A minibinder against a phage protein

The surface this binder covers is a run of short helices and loops on a phage protein. It is rich in methionine and other nonpolar residues, with glutamine, serine and lysine side chains offering polar partners. The binder is a 94-residue helical miniprotein that meets it with its second and third helices. All structures and binding effects described here are predicted by computation, and none has been measured.

Target sequence: MENMTKTEMANVLAILLGMQGMEGQLMKMSIPAMQAMYNSLNKNAMAFNLAKQQERFAKEHQATAERRAASFEREVKHLKGKK

Starting binder sequence: SRKIRMLEEATRILDEVEDLYNREAGNPTQDFYDRFIATMDRFLVLAGELTREAEEALASGSSDSPEELRAILDTVNALVVKAKMLLYRLGQLN

Here is the predicted structure of the unmutated complex.
């Protein structure tokens, strides 16, 4: 909070709350109210970021495995089709 | 006690926000948004003050029961989750 402008905080809060497009309305909130809301969200920032990183790694590994399986399946299909 | 009265008032204010949403979200005017945000602001200021006071009392080893202070914080957290959902719903009206 100490290194954010009010506008930056409204933008961050809009993203975290799923209120994209409502930043102007959030700007009408008082600084203490925005701080209270941000502090609640910020308490879980490390856990949230770790969970996002773990999900990204899992999705990357799954996508790689799916590409390898699809390539193998196409090769098998191609060989069968040469009959 | 003071923290219990703050919790009761925070609950009442958040109920007011929910009631306002339920009555007027079907035809949202700028006046509706202004009143929603102003009432939500009152809730968040009070919830933040209560959270800070309860956390400070726990940290200092105050005369208040730690069990009561933790129960107050748990209730405030539940109210803030509800507030987050109301804000999310407000954003879905756009």
């Amino acid at each position: 909070m100490e290194n954010m402008t009010k506008t930056e905080m409204a933008n961050v809060l809009a993203i975290l709350l799923g209120m994209q497009g409502m930043e102007g309305q959030l700007m009408k909130m008082s600084i203490p109210a925005m701080q209270a809301m941000y502090n609640s969200l910020n308490k879980n920032a490390m856990a949230f970021n770790l969970a996002k990183q773990q999900e990204r790694f899992a999705k990357e590994h799954q996508a790689t495995a799916e590409r390898r399986a699809a390539s193998f399946e196409r090769e098998v299909k191609h060989l069968k089709g040469k009959k | 006690s003071r923290k219990i009265r703050m919790l009761e008032e925070a609950t009442r204010i958040l109920d007011e926000v929910e009631d306002l949403y339920n009555r007027e979200a079907g035809n949202p005017t700028q006046d509706f948004y202004d009143r929603f945000i102003a009432t939500m602001d009152r809730f968040l200021v009070l919830a933040g003050e209560l959270t800070r006071e309860a956390e400070e009392a726990l940290a200092s080893g105050s005369s208040d029961s730690p069990e009561e202070l933790r129960a107050i914080l748990d209730t405030v957290n539940a109210l803030v989750v509800k507030a987050k959902m109301l804000l999310y719903r407000l954003g879905q009206l756009n």

At the start, the binder's second helix lays Y33, I37, M40, L44 and V45 along the target from M22 to M37. Binder Q30, D34, D41 and E55 add polar links to target Q25, K28, S30 and K43, respectively. On the binder's third helix, K84, L87, Y88 and L90 cover target L17, G18, M19 and M22. Each variant is made from the baseline, the best design so far, and compared with it. Substitutions always refer to the binder.

The first variant is E55N, at a second-helix glutamate that forms a salt bridge with target K43. The modelled interaction is essentially unchanged, and the baseline stays. N55 has no steady contact with the target, while binder R89 picks up a contact with the target's own E55. The salt bridge appears dispensable, perhaps because exposed ion pairs gain little over their interactions with water.

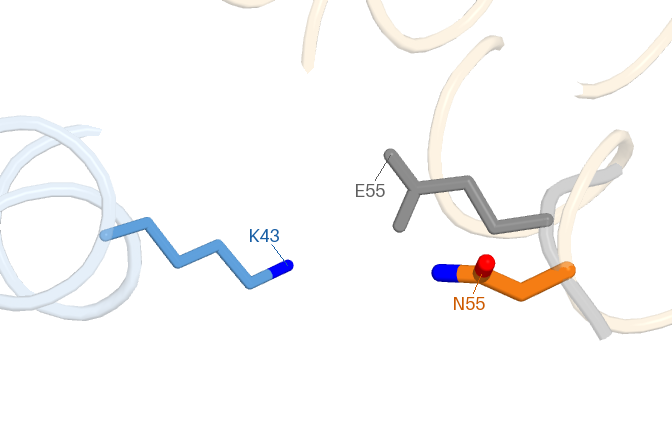
E55N beside target K43, with the old side chain in gray, the new one in orange and target residues in blue. Dashes in these pictures mark polar contacts in a single prediction; the description keeps to bonds found in a majority of the models.

D41N alters a second-helix aspartate that hydrogen bonds to both the side chain and backbone of target S30 and rests against A33. This variant underperforms by a wide margin in silico and is dropped. No reliable bound arrangement emerges. Asparagine is nearly the same size, but it loses the charge and replaces an accepting oxygen with a donating amide nitrogen. The S30 loop probably needs the carboxylate to accept its hydrogen bonds.

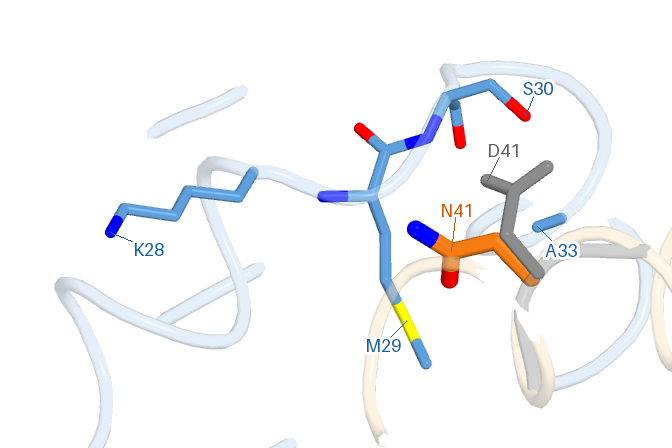
D41N laid onto the earlier design's pose, near target K28, M29, S30 and A33.

On the third helix, Y88H replaces a tyrosine that lies against target G18. The modelled interaction gets much stronger, and Y88H becomes the baseline. H88 hydrogen bonds to the backbone of target L17, and binder V80 now touches target M37 and S40. The smaller ring plausibly puts a polar nitrogen within reach of the backbone where the helix ends, letting the binder's third helix settle more closely.

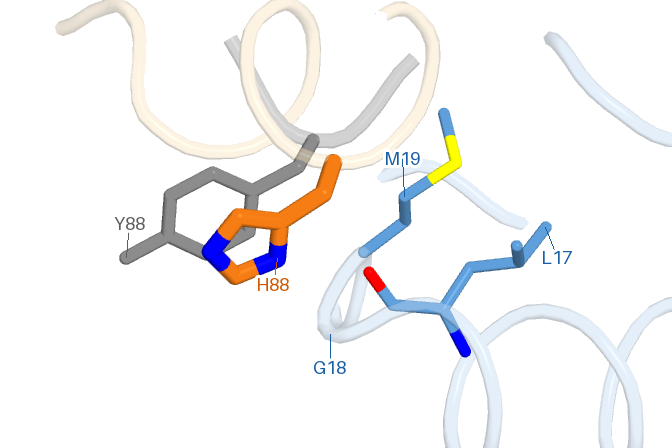
Y88H with target L17, G18 and M19.

Y33F removes the hydroxyl from a second-helix tyrosine that sits against target M22 and Q25. In silico it performs about as well as the baseline, so it is not kept. F33 retains the same partners, and binder N94 gains a contact with target M22. The ring seems to do the work here, with little help from the hydroxyl.

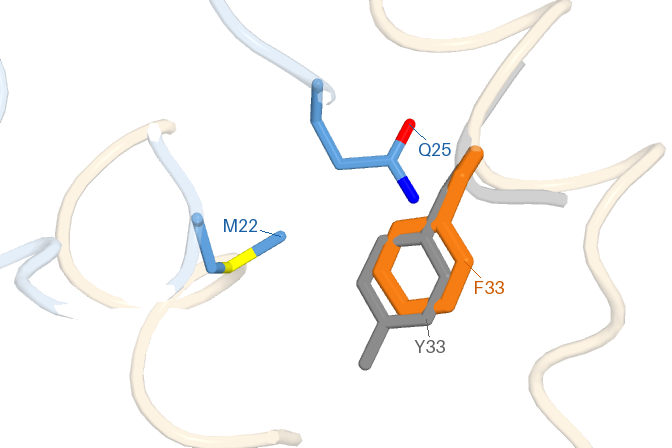
Y33F with target M22 and Q25.

E55V returns to the binder glutamate paired with target K43. The result is a much weaker modelled interaction, and the substitution is discarded. V55 makes no steady target contact, and binder M40 and L87 both lose target M29. The missing salt bridge is an unlikely cause, since asparagine gives it up harmlessly, albeit on the earlier baseline. A branched, nonpolar side chain may disturb how this helix sits, but the local contacts do not explain the size of the loss.

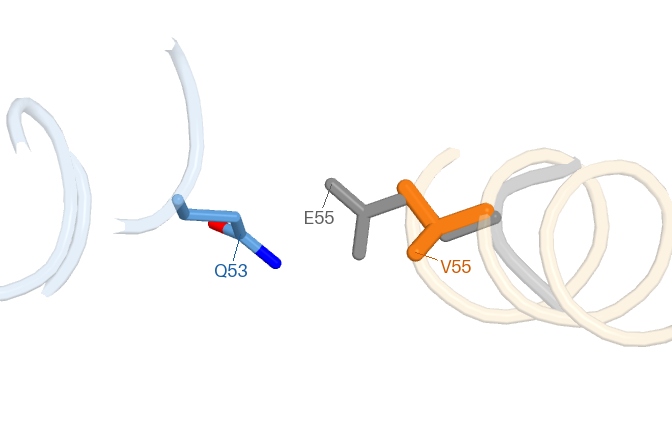
E55V near target Q53, with the old binder laid onto the new pose.

Next comes L87Y, at a third-helix leucine nestled among target L17, M19 and M29. It heavily underperforms the baseline in silico and is set aside. The prediction cannot place the binder with confidence. Tyrosine is longer and more rigid than leucine and ends in a hydroxyl, so it probably fits poorly in this close, nonpolar cluster.

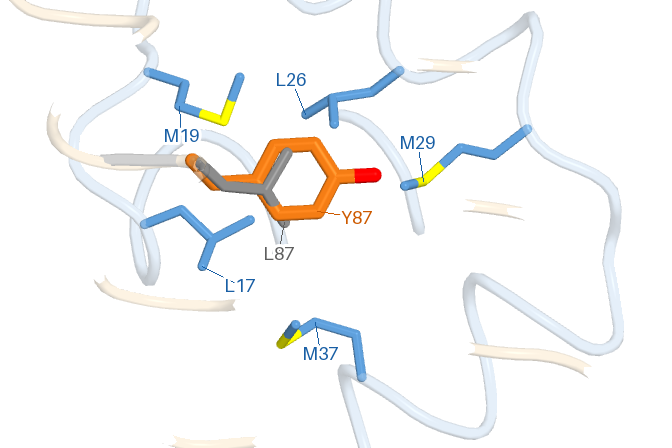
L87Y laid onto the earlier design's pose, among target L17, M19, L26, M29 and M37.

V45T+A83W changes both helices: V45 on the second contacts target A33, and A83 on the third only grazes target M37. The modelled interaction weakens sharply, and neither substitution is retained. The variant has no dependable docking position. Threonine brings a hydroxyl to a nonpolar contact, and tryptophan adds great bulk where there may be little room. Either could be responsible, and the pair does not separate them.

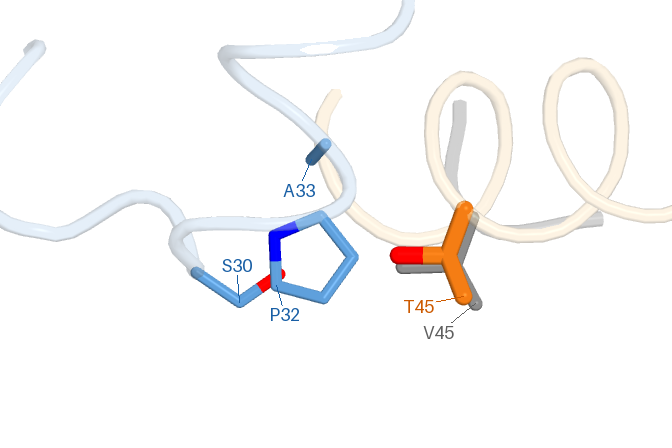
V45T laid onto the earlier design's pose, near target S30, P32 and A33.

L44I swaps in an isomer at the second-helix leucine that contacts target M29, A33 and M37. The variant underperforms severely in silico, leaving the baseline in place. No convincing complex is predicted. Isoleucine is about as hydrophobic as leucine but branches next to the backbone, which suggests that this patch selects for side-chain shape as well as nonpolar character.

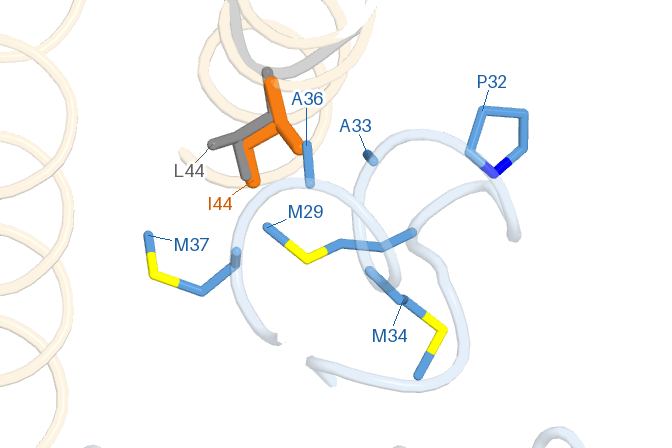
L44I laid onto the earlier design's pose, with target M29, P32, A33, M34, A36 and M37.

G91V adds a side chain near the end of the third helix, where glycine just brushes target M19 and M22. Here the modelled interaction gets far weaker, and glycine stays. The binder's placement becomes uncertain. The helix runs close to the target loop at this point, and valine's branch beside the backbone may be hard to accommodate.

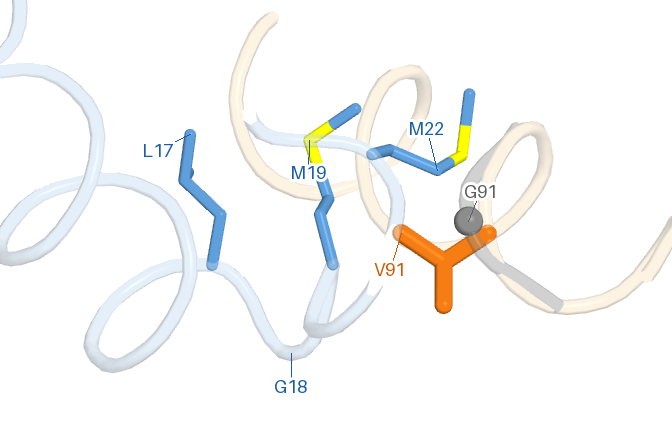
G91V laid onto the earlier design's pose, near target L17, G18, M19 and M22.

D41N is now tested on the baseline carrying H88, again replacing the aspartate that hydrogen bonds to target S30 and touches A33. It underperforms drastically in silico and is not carried forward. As before, there is no trustworthy bound model. The improvement on the third helix evidently cannot compensate, which supports a need for the carboxylate at S30.

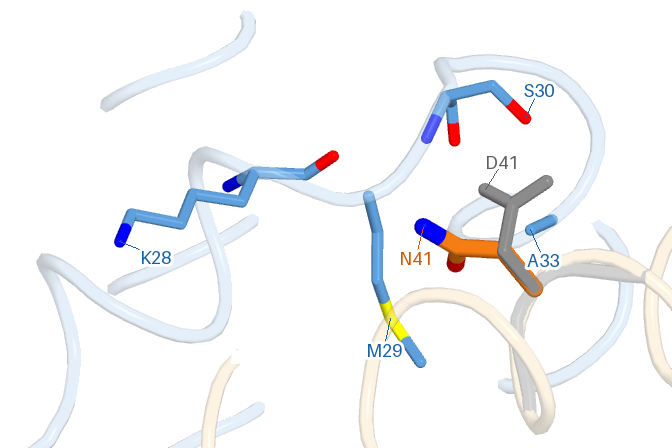
D41N laid onto the earlier design's pose, with target K28, M29, S30 and A33.

L44S puts a small polar residue in place of the leucine against target M29, A33 and M37. A far weaker modelled interaction follows, so the baseline is unchanged. The prediction finds no well-defined binding mode. Serine probably leaves the nonpolar patch unfilled and offers it a hydroxyl with no good partner.

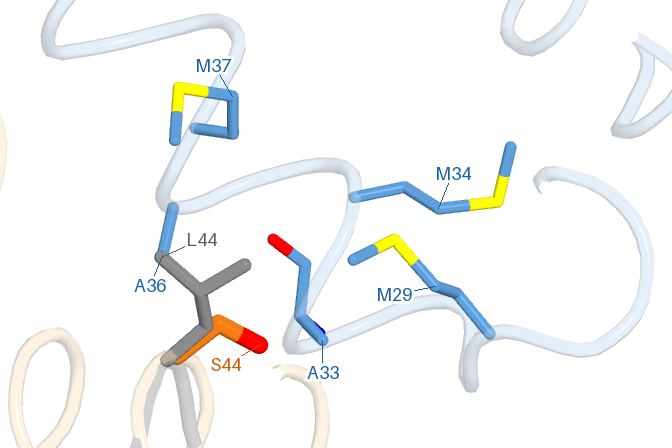
L44S laid onto the earlier design's pose, with target M29, A33, M34, A36 and M37.

V80F enlarges the third-helix valine that touches target M37 and S40. The variant outperforms the baseline in silico and replaces it, so H88 and F80 go forward together. F80 lies on target A36 and S40. Binder L87 gains target M37, while binder M40 loses target M29. Small side chains such as A36 and S40 leave a shallow stretch of helix surface, which a flat ring can plausibly cover better than valine.

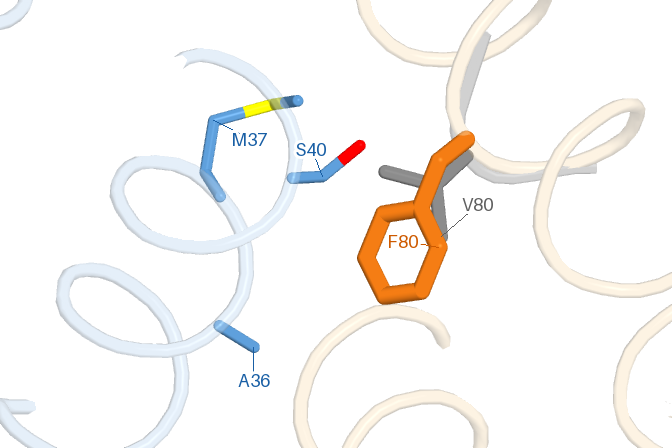
V80F with target A36, M37 and S40.

L44P introduces proline at the leucine that spans target M29, A33 and M37. The modelled interaction gets weaker, and the variant is not adopted. A bound arrangement survives, with P44 touching target A33, A36 and M37 but not M29. Binder D41 shifts its packing from target A33 to S30, binder V45 gains target P32, and binder F80 loses target A36. Shorter reach and strain in the helix are likely costs. The contacts do not explain why proline does less harm than isoleucine or serine, though it is tested on a later baseline. All three results point to leucine's shape as the best fit.

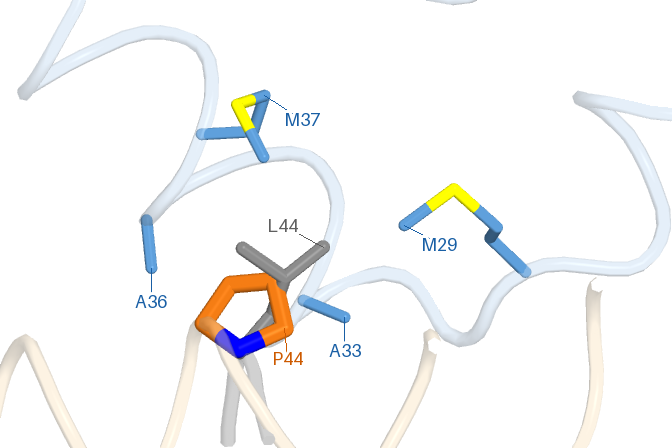
L44P with target M29, A33, A36 and M37.

V45I+K84A combines a change at the second-helix valine on target A33 with one at the third-helix lysine against target L17 and L41. Together they strengthen the modelled interaction, and both join the baseline. I45 keeps A33, while A84 contacts target M37 and F48. Binder N77 reaches target N44, and binder V81 reaches N44 and A47. Removing a long, charged side chain from nonpolar surroundings may let the third helix draw closer to the target's long helix. Isoleucine may also cover A33 better, and neither substitution is tested alone.

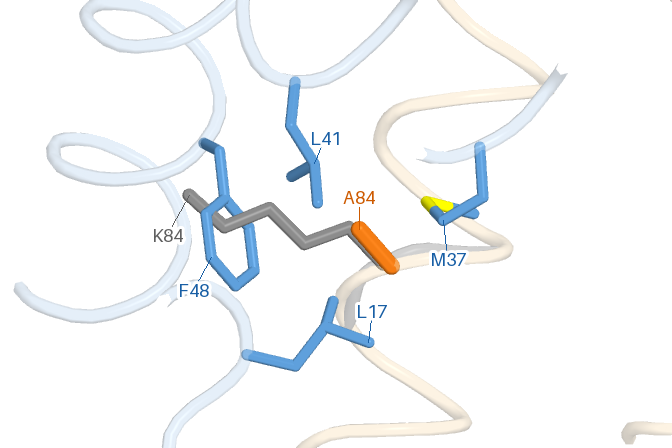
K84A with target L17, M37, L41 and F48, the old binder laid onto the new pose.

I37T+G91A alters the second-helix isoleucine lying on target K28 and M29, along with the glycine skimming target M19 and M22. The modelled interaction holds roughly level, and the baseline stands. T37 hydrogen bonds to target Q25 and still touches K28, while A91 rests on M19 and M22. Binder D34 and the backbone of Y33 also gain hydrogen bonds to target Q25, and binder M40 regains target M29. Against that, binder Y33 loses its packing with target Q25, L90 loses target M19, and Q92 loses its hydrogen bond to the target's G18 backbone. Gains and losses may simply cancel.

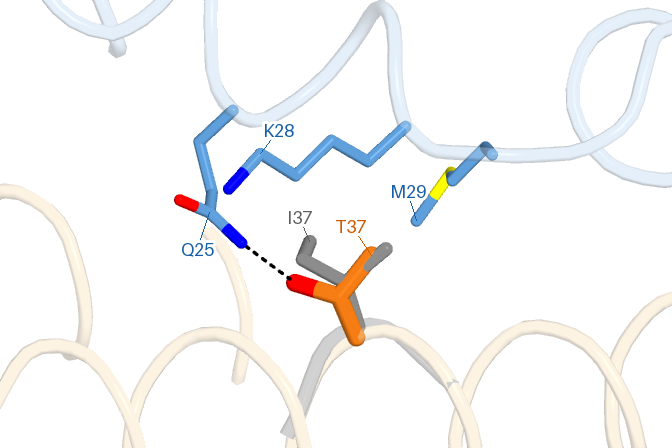
I37T with target Q25, K28 and M29.

L90D+G91N makes adjacent third-helix positions polar, where L90 lies against target M19 and M22 and G91 barely reaches them. In silico the pair underperforms, and it is left behind. D90 has no stable target contact. N91 touches both methionines and hydrogen bonds to the target's G18 backbone. Trading leucine's nonpolar cover for a charge is a plausible cause, although the two effects are not isolated. That N91 fits at all suggests valine's difficulty there is branching rather than size.

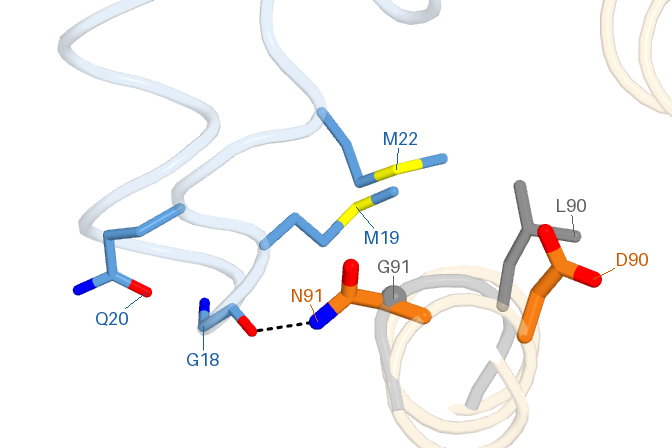
L90D+G91N with target G18, M19, Q20 and M22.

I37R places a long, positively charged side chain at the isoleucine against target K28 and M29. The variant is on a par with the baseline in silico and is not taken up. R37 keeps both contacts, presumably through its hydrocarbon stem. Binder Q30 loses its hydrogen bond to target Q25, D34 its salt bridge with target K28, and L44 its contact with target M29. The level result suggests that the polar links along this edge contribute modestly.

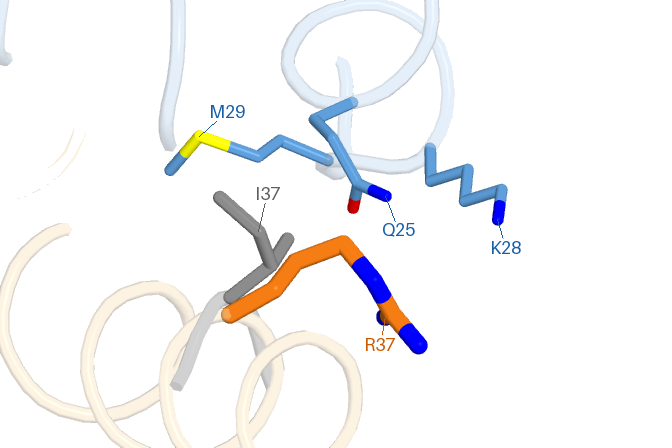
I37R with target Q25, K28 and M29.

The best design overall carries V45I+V80F+K84A+Y88H. It outperforms the starting design by a large margin in silico, and its interface is predicted with confidence.

Final binder sequence: SRKIRMLEEATRILDEVEDLYNREAGNPTQDFYDRFIATMDRFLILAGELTREAEEALASGSSDSPEELRAILDTVNALFVKAAMLLHRLGQLN

Its third helix now also runs along the target's long helix. Binder M85 touches target F48, A51, K52 and E55, binder H88 adds contacts with target F48 and K52, and binder R89 forms a salt bridge with target E55.

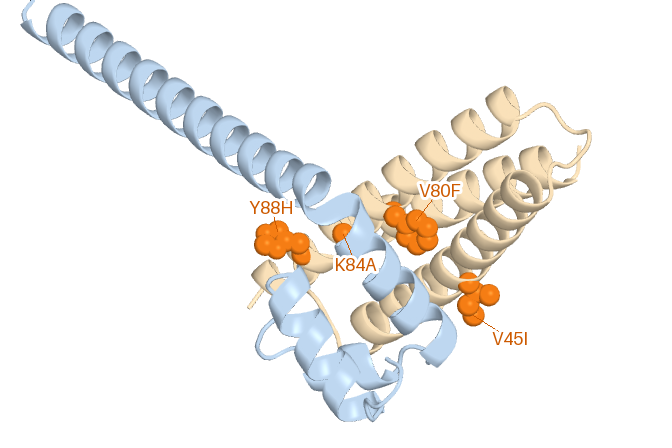
The whole final complex, with the target in pale blue, the binder in pale orange and the side chains that differ from the start as orange spheres.

For this target, the predictions favor a closely fitted nonpolar core with well-placed hydrogen bonds. On the binder's second helix, that means aspartate at 41 for the target's S30 loop and leucine at 44 over target M29, A33 and M37. On the third, they favor phenylalanine at 80 over target A36 and S40, leucine at 87 among target L17, M19 and M37, and histidine at 88 for the target's L17 backbone. Isoleucine at 45 and alanine at 84 are supported as a pair, and position 90 is probably best kept nonpolar. There is more freedom at 33, where either ring tested serves, and at 37, while the salt bridge from 55 looks optional. The predictions argue against neutralizing D41, reshaping L44, placing tyrosine at 87 or valine at 55 or 91, and using the combinations V45T+A83W or L90D+G91N.